# Tuning a minibinder against a YybH family protein

The target was a YybH family protein from Noviherbaspirillum: MFNKIILSSAFLALSGCASIEMSDAGVRQGMSAFQEAFNRQDSPSLAMVYAEDARLMPSNVPMLAGRAGIQSFWQARFNQGLSHIEKTPIEIQMLGLTAIEMSRYVVTVGERKVQGKDILVWRQGTDGKWRIVADIWNNDHPL

The starting design was a 64-residue minibinder: MSKDLKVPLEPGEEVVMELETEDGSTLYVLEKAILYLVSPDGKVYVLDLNSAEDFLKWKPRKKN

Structure prediction before any mutation:
């Protein structure tokens, strides 16, 4: 079973130091790459955080499949005023080469803030890099 | 989508992704933000992003 006191404290207290017990580090690195690319409105870099065959299941939009469609989806949203995201991880569940991230987000669209929650499924590829294979979200409020 | 599922679906449910984990469990991602995790012993757990309670907690599925 996990030692949440030790691991949680080690994550926060050792953010500037290497820790061999940080099993979700690759997922967290992918989460940082996502937020950085998103906040630059860089749809090509954002799409590369996704696996080639990833599925995107947006709030109130039919599912999309594939990295190219996902890139186009995000570019269209940036063109419509999406400019910033803050994600707060609630839990990252490690299941070997698969991980489930549960987070809350706040996105900026024009002058508005939109809040919601998401579930992302990550997998580690043969190159060792973690990429999103499913990205599922619901806004807290319709509209 | 494969019809050899390890869990019976409710009417209107559609699987969009099926993944095996290293411990032998099977993770299903469904349309409408529902996930099923089927353990190696056949027990089924549900994670439902639409739940108003606690979407972070796997709950046993009542109708296996």
């Amino acid at each position: 079973m996990f030692n949440k006191i030790i691991l949680s404290s080690a994550f926060l207290a050792l953010s500037g130091c290497a820790s061999i017990e940080m099993s979700d580090a690759g997922v967290r690195q992918g989460m940082s790459a996502f937020q950085e690319a998103f906040n630059r409105q860089d749809s090509p870099s954002l799409a590369m955080v996704y696996a080639e065959d990833a599925r995107l299941m947006p709030s109130n939009v039919p599912m999309l499949a594939g990295r190219a469609g996902i890139q186009s989806f995000w570019q269209a949203r940036f063109n419509q005023g999406l400019s910033h995201i803050e994600k707060t991880p609630i839990e990252i569940q490690m299941l070997g080469l698969t991980a489930i991230e549960m987070s809350r987000y706040v996105v900026t669209v024009g002058e508005r803030k939109v809040q919601g929650k998401d579930i992302l499924v990550w997998r580690q590829g043969t190159d060792g890099k973690w990429r999103i294979v499913a990205d599922i979200w619901n806004n807290d409020h319709p509209l | 989508m494969s019809k050899d599922l390890k869990v019976p679906l409710e009417p209107g449910e559609e699987v969009v992704m099926e993944l095996e984990t290293e411990d032998g469990s099977t993770l299903y991602v469904l349309e409408k933000a529902i996930l099923y995790l089927v353990s190696p012993d056949g027990k089924v757990y549900v994670l439902d992003l639409n739940s108003a309670e606690d979407f972070l907690k796997w709950k046993p599925r009542k109708k296996n």

The site lay mostly across the target's strands, where Ile100, Met102, Ile119, Val121, Val133 and Ile136 formed a hydrophobic surface, with polar residues such as Arg55, Gln93, Arg123 and Asn138 close by. The binder met it with side chains from four strands and a long loop near its C-terminus.

Every structure here was modelled, so each effect on binding is a prediction and not a measurement. A script chose the mutations, and each candidate was built on the running best and compared with it.

## The binder's strands and the hydrophobic surface

The first candidate was Leu30Val, on the binder's second strand, where the leucine only grazed the target's Met57. With valine in place, the binder was predicted to bind worse, and the starting design remained the running best. Valine grazed Met57 too, so the contacts did not explain the drop.

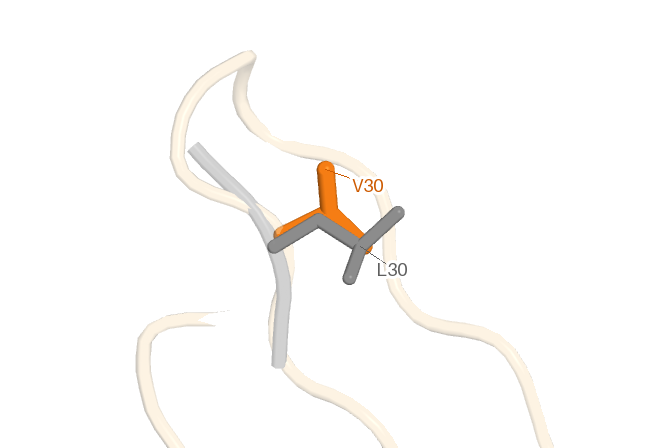
Binder mutation Leu30Val, with the old side chain in gray and the new in orange; target residues, blue in close-ups, are too distant to appear here. The close-ups each come from a single predicted structure, whose polar contacts are dashed; the text follows the consensus of the predictions, so the two can differ.

Next came Glu22Arg/Leu47Gln. The binder's Glu22, in a loop, rested against the target's Gly96 and Leu97, while Leu47, on the fourth strand, covered the target's Met102 and Ile119. The prediction was sharply reduced binding, and both mutations were dropped. The complex could not be modelled reliably. A polar amide may have been costly against that hydrophobic patch, but the charge reversal could also have been responsible.

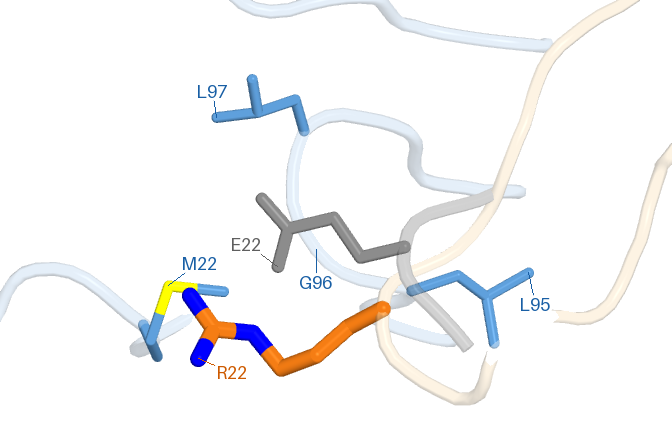
Binder mutation Glu22Arg beside the target's Met22, Leu95, Gly96 and Leu97.

Met17His changed a first-strand residue that lay against the target's Arg55, Val133 and Ala134. In this variant, predicted recognition of the target was poorer than in the running best. Histidine hydrogen-bonded to the target backbone at Asp53 and Val133 but no longer touched Ala134, and the binder's Phe55 came away from the target's Met102 and Ile119. The new bonds apparently did not repay the lost packing.

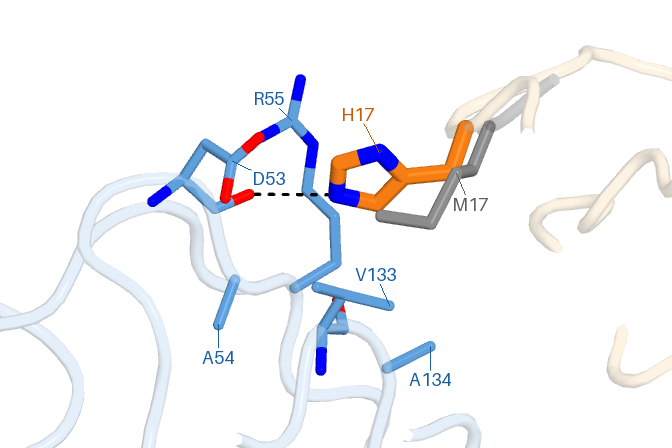
Binder mutation Met17His among the target's Asp53, Arg55, Val133 and Ala134.

Leu30Phe put an aromatic ring where leucine brushed the target's Met57. With it in place, the binder was expected to bind far worse, and no dependable bound arrangement emerged. Since both a smaller and a larger residue had fared poorly at this marginal contact, leucine may have mattered for the binder's own fold.

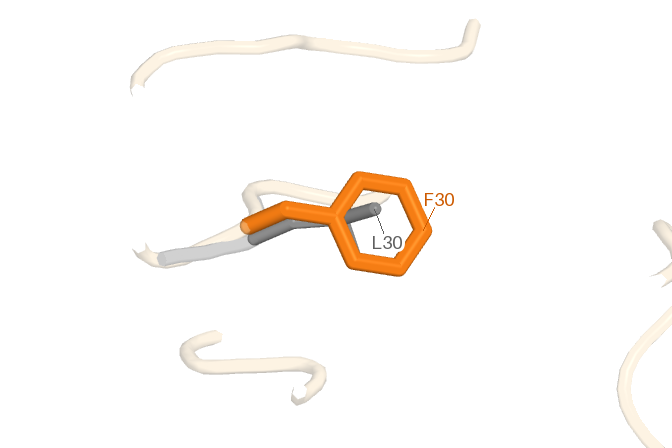
Binder mutation Leu30Phe, with no target residue near enough to show.

Thr21Tyr replaced a small first-strand residue that sat against the target's Leu95. The computed result was a large loss of binding, so threonine stayed. The binder could not be placed with any certainty, perhaps because tyrosine needed more room than this spot offered.

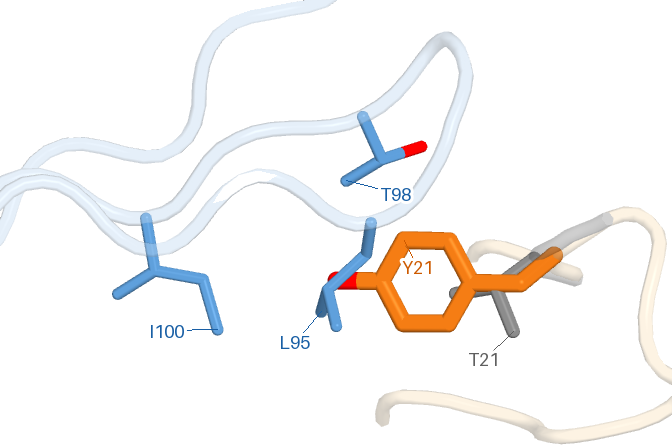
Binder mutation Thr21Tyr, overlaid on the earlier design's pose, with the target's Leu95, Thr98 and Ile100.

## The rim of the interface

Glu20Asp/Ser39Thr paired two conservative changes. The binder's Glu20, on the first strand, made only glancing contact with the target's Thr98 and Arg123, and Ser39, on the third, had no consistent partner. In this variant, predicted recognition improved, and it became the running best.

Asp20 and Thr39 were just as peripheral as their predecessors, and the binder's Phe55 actually lost its packing against the target's Ile90, Met102 and Lys117. The contacts offered no explanation for the gain, and neither mutation could be credited alone.

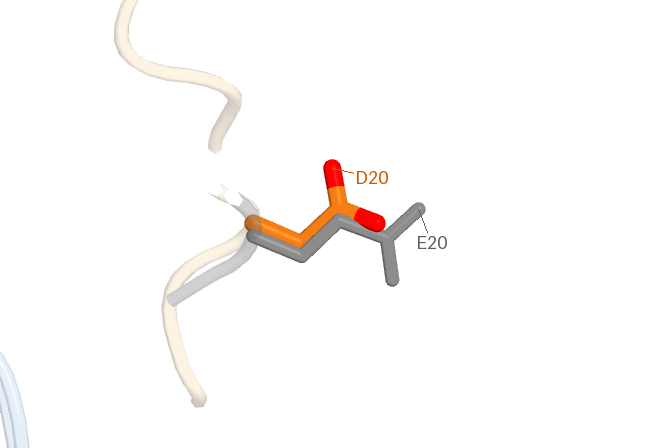
Binder mutation Glu20Asp, with no target residue within drawing distance.

Glu53Asp shortened a binder loop residue that skimmed the target's Asp140. With aspartate in place, the binder was predicted to bind about the same, and Glu53 was kept. Aspartate had no lasting target contact, while the backbone of the binder's Leu49 gained a hydrogen bond to the target's Asn138. A faint contact between acidic residues had probably contributed little.

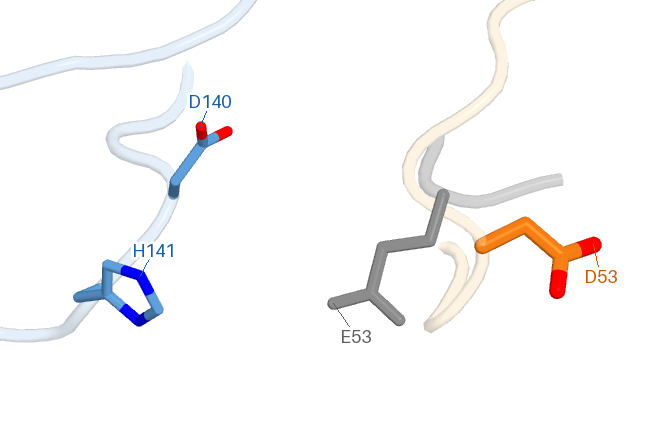
Binder mutation Glu53Asp near the target's Asp140 and His141.

## Around the target's Val133, Ile100 and Thr98

Met17Phe returned to the methionine lying against the target's Arg55, Val133 and Ala134. The prediction was much weaker binding, so Met17 stayed. The ring kept Arg55 and Val133 but missed Ala134, while the binder's Thr21 picked up the target's Thr98. Together with the histidine result, this suggested that a slim, flexible chain fitted here better than a rigid ring, whether polar or hydrophobic.

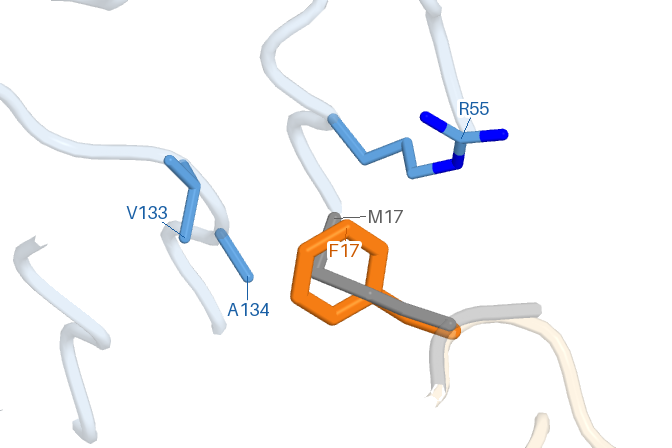
Binder mutation Met17Phe against the target's Arg55, Val133 and Ala134.

Leu27Ile/Leu56Arg altered two binder leucines. Leu27, on the second strand, pressed against the target's Ile100 and Val121, and Leu56, in the long loop, now lay on the target's Met102 and Lys117. In this variant, modelled recognition was far poorer than in the running best, and neither change was kept.

Ile27 only brushed the target's Leu95, Thr98 and Ile100, and Arg56 lay against its Ile90. The binder's Leu19 traded the target's Arg123 for Val121, and Phe55 regained the target's Lys117. Both mutated positions had given up their packing, so either could have contributed to the loss.

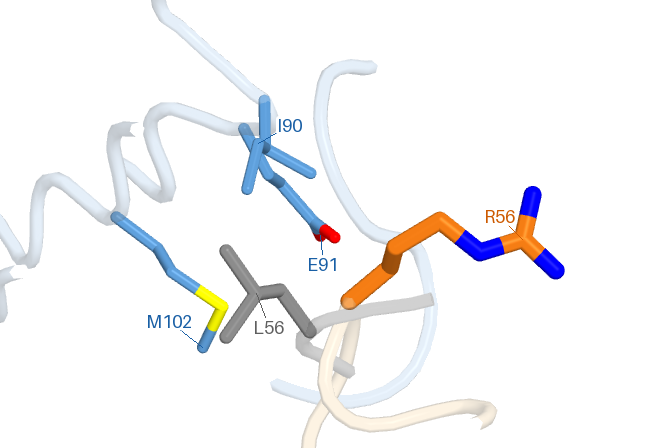
Binder mutation Leu56Arg, with the old binder overlaid on the new pose, near the target's Ile90, Glu91 and Met102.

Leu19Ile moved the branch point of a first-strand side chain that leaned on the target's Arg123. With isoleucine in place, the binder was predicted to bind better, and the mutation joined the running best. Ile19 kept Arg123 and added the target's Thr98. The binder's Val16 took over from Met17 against the target's Arg55, and the backbone of the binder's Asp54 hydrogen-bonded to the target's Arg104. Isoleucine's preference for strands may have helped settle this segment.

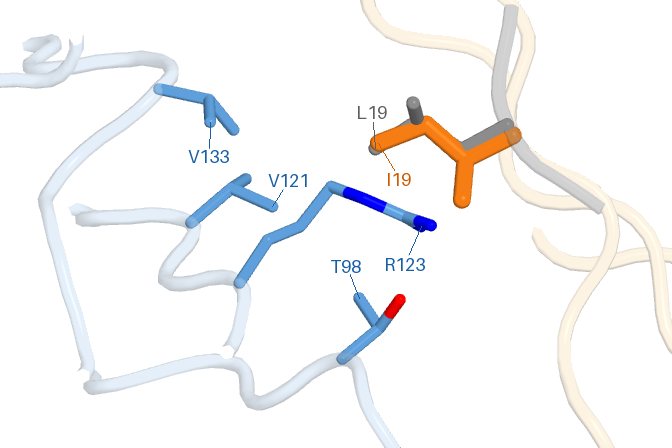
Binder mutation Leu19Ile with the target's Thr98, Val121, Arg123 and Val133.

## The Ile119 and Ile136 patch and its neighbors

Leu49Tyr changed a binder loop residue nestled between two target stretches, Lys117 to Ile119 and Ile136 to Asn138. The computed call was a steep fall in binding, and leucine stayed. There was no trustworthy model of the complex to inspect, but a long ring with a polar tip plausibly could not fit where leucine had.

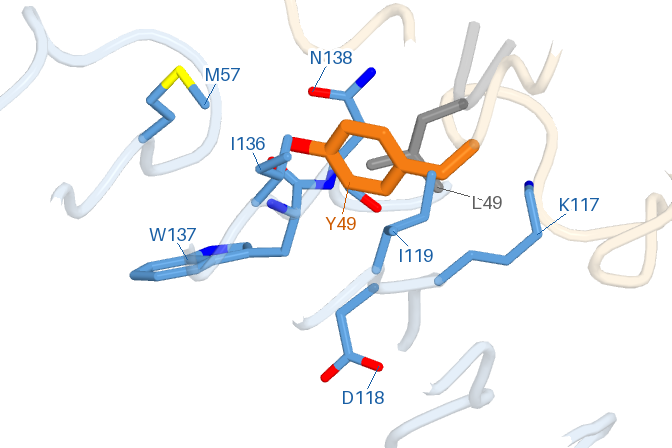
Binder mutation Leu49Tyr, overlaid on the earlier design's pose, with target residues including Lys117, Ile119, Ile136 and Asn138.

Leu49Trp put a still larger side chain between the same target stretches. In this variant, predicted recognition was again far poorer than in the running best, and the binder's placement was again uncertain. The two results suggested that the space was too tight for aromatic bulk.

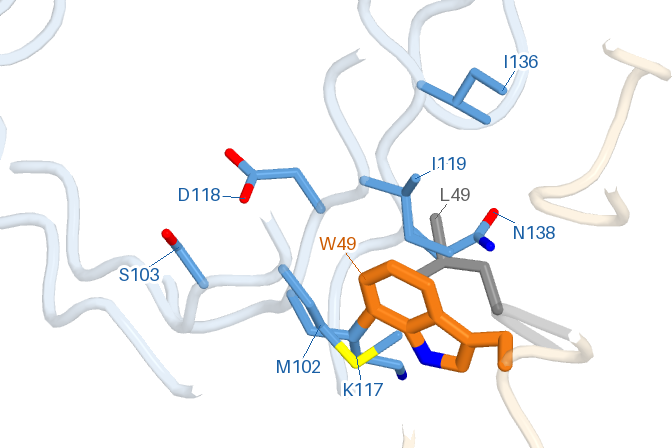
Binder mutation Leu49Trp among target residues including Met102, Lys117, Ile119 and Ile136.

Leu27Ile then appeared alone, at the position covering the target's Ile100 and Val121. With it in place, the binder was expected to bind worse, so Leu27 stayed. Isoleucine held Ile100 but lost Val121, and the binder's Ile19 slipped off the target's Arg123. The swap that had helped at position 19 hurt here, probably because leucine, branching farther from the backbone, could span both partners.

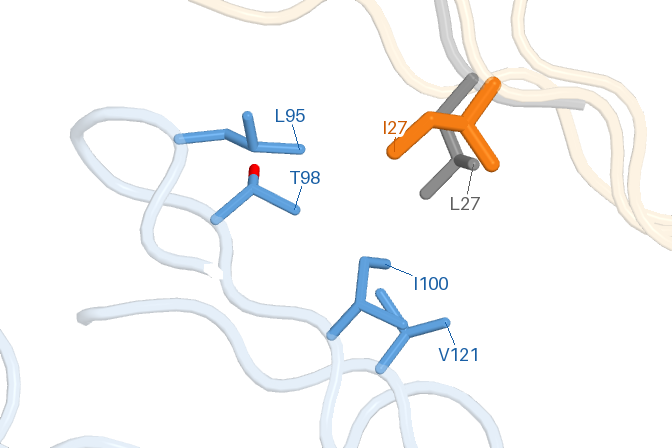
Binder mutation Leu27Ile facing the target's Leu95, Thr98, Ile100 and Val121.

Leu49Thr brought a smaller, polar residue to the spot between the target's Ile119 and Ile136 stretches. The prediction was reduced binding, and leucine was retained. Threonine packed only against Ile136, with a backbone hydrogen bond to Asn138. The binder's Phe55 took up contact with the target's Lys117 to Ile119, but its Leu35 lost Ile119 and its Asn50 lost the bond to Asn138. Threonine seemingly underfilled a space that the rings had overfilled.

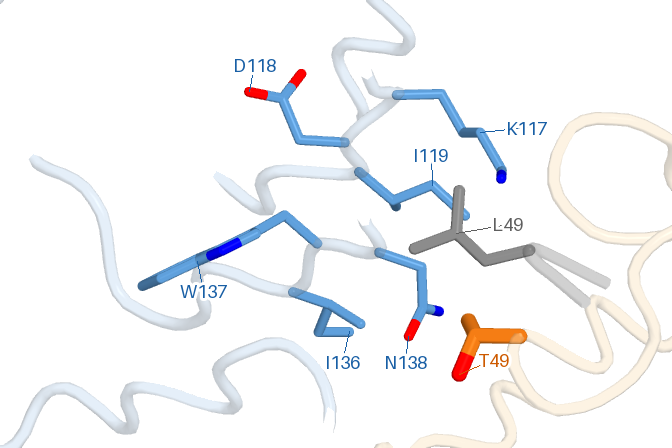
Binder mutation Leu49Thr with the target's Lys117 to Ile119 and Ile136 to Asn138.

Ile19Phe enlarged the first-strand residue touching the target's Thr98 and Arg123. In this variant, computed recognition fell below that of the running best. The ring kept Arg123 and reached Val121 and Val133 but left Thr98, and the binder's Met17 replaced Val16 against the target's Arg55. Reaching more hydrophobic surface was not enough, perhaps because the ring disturbed how the strand sat.

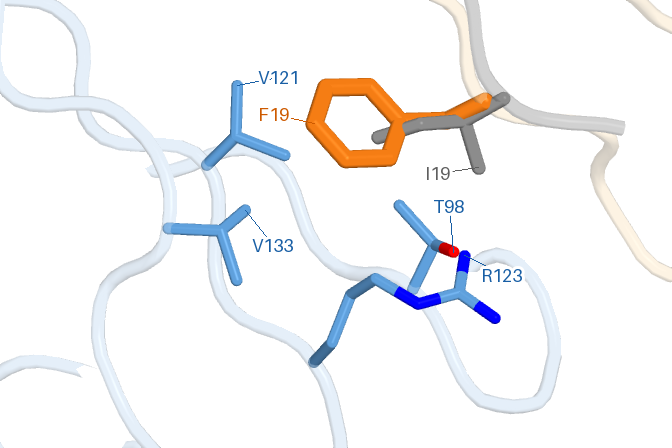
Binder mutation Ile19Phe beside the target's Thr98, Val121, Arg123 and Val133.

## Around the target's Asn138

Asn50Asp added a negative charge to a binder loop residue that hydrogen-bonded to the target's Asn138. With aspartate in place, the binder was predicted to bind worse, and Asn50 stayed. A bond to Asn138 survived, but the binder's Leu56 lost the target's Lys117 and Ile119, and its Val16 lost Arg55. A charged group costs more to take out of water, which may have favored the neutral amide.

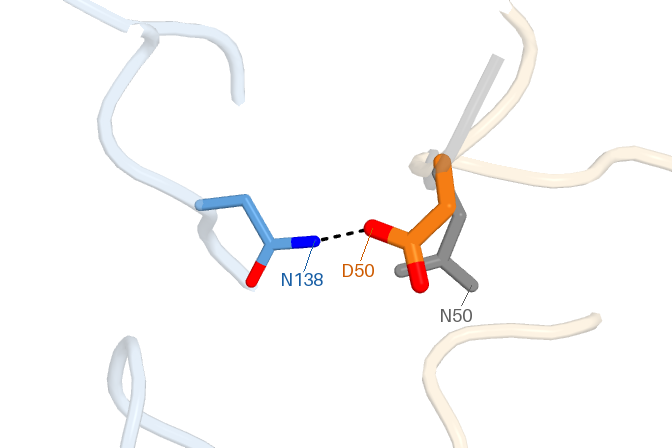
Binder mutation Asn50Asp next to the target's Asn138.

Ala33Lys lengthened a third-strand residue that scarcely reached the target's Ile136. The prediction was enhanced binding, and the candidate became the running best. Lysine lay along the target's Met57 and Ile136 and hydrogen-bonded to Asn138 and to the backbone of Pro58 and Trp137. The binder's Val16 exchanged its packing on the target's Arg55 for a backbone hydrogen bond, and Met17 regained the target's Arg55 and Ala134. Lysine likely suited this gap because its carbon chain covered hydrophobic surface while its amino group reached oxygen atoms beyond.

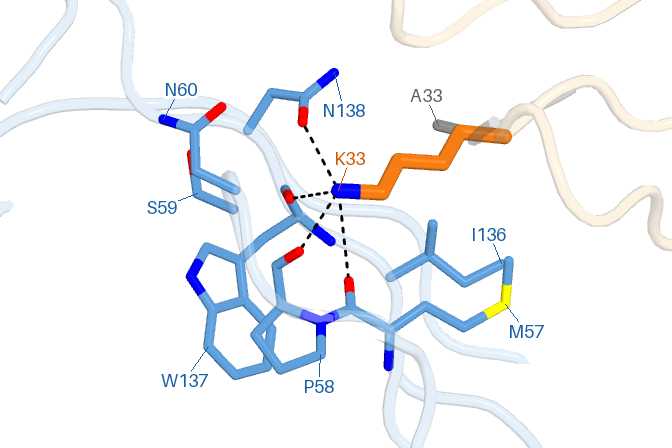
Binder mutation Ala33Lys with target residues including Met57, Pro58, Ile136, Trp137 and Asn138.

## The whole interface

The overall best design carried Leu19Ile/Glu20Asp/Ala33Lys/Ser39Thr. It was predicted to bind far better than the start, and its interface was modelled with confidence.

Its sequence was: MSKDLKVPLEPGEEVVMEIDTEDGSTLYVLEKKILYLVTPDGKVYVLDLNSAEDFLKWKPRKKN

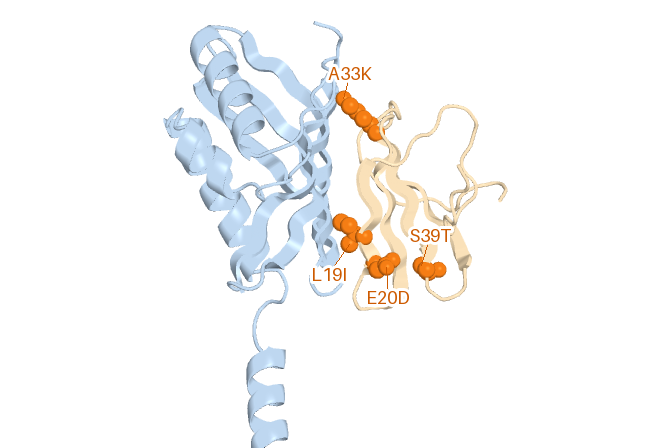
The final complex, with the target in pale blue, the binder in pale orange and the side chains that differ from the start as orange spheres.

The predictions favored medium-sized, nonaromatic side chains at the hydrophobic contacts that were varied alone. On the binder, that meant Leu49 between the target's Ile119 and Ile136, Leu27 across Ile100 and Val121, flexible Met17 at Val133, and Ile19 against Arg123. The binder's Leu47 and Leu56 covered the target's Met102 and Ile119, though they were changed only in pairs with other residues. Its Leu35 and Trp58 also sat in the interface but were never varied.

Near the target's Asn138, the models preferred a neutral amide at binder position 50 and, at 33, a lysine long enough to both pack and donate hydrogen bonds. They argued against rings at binder positions 17, 19, 21, 30 and 49, and against replacing leucine with a beta-branched residue at 27, 30 or 49. A larger side chain was favored only at position 33, where alanine had barely reached the target.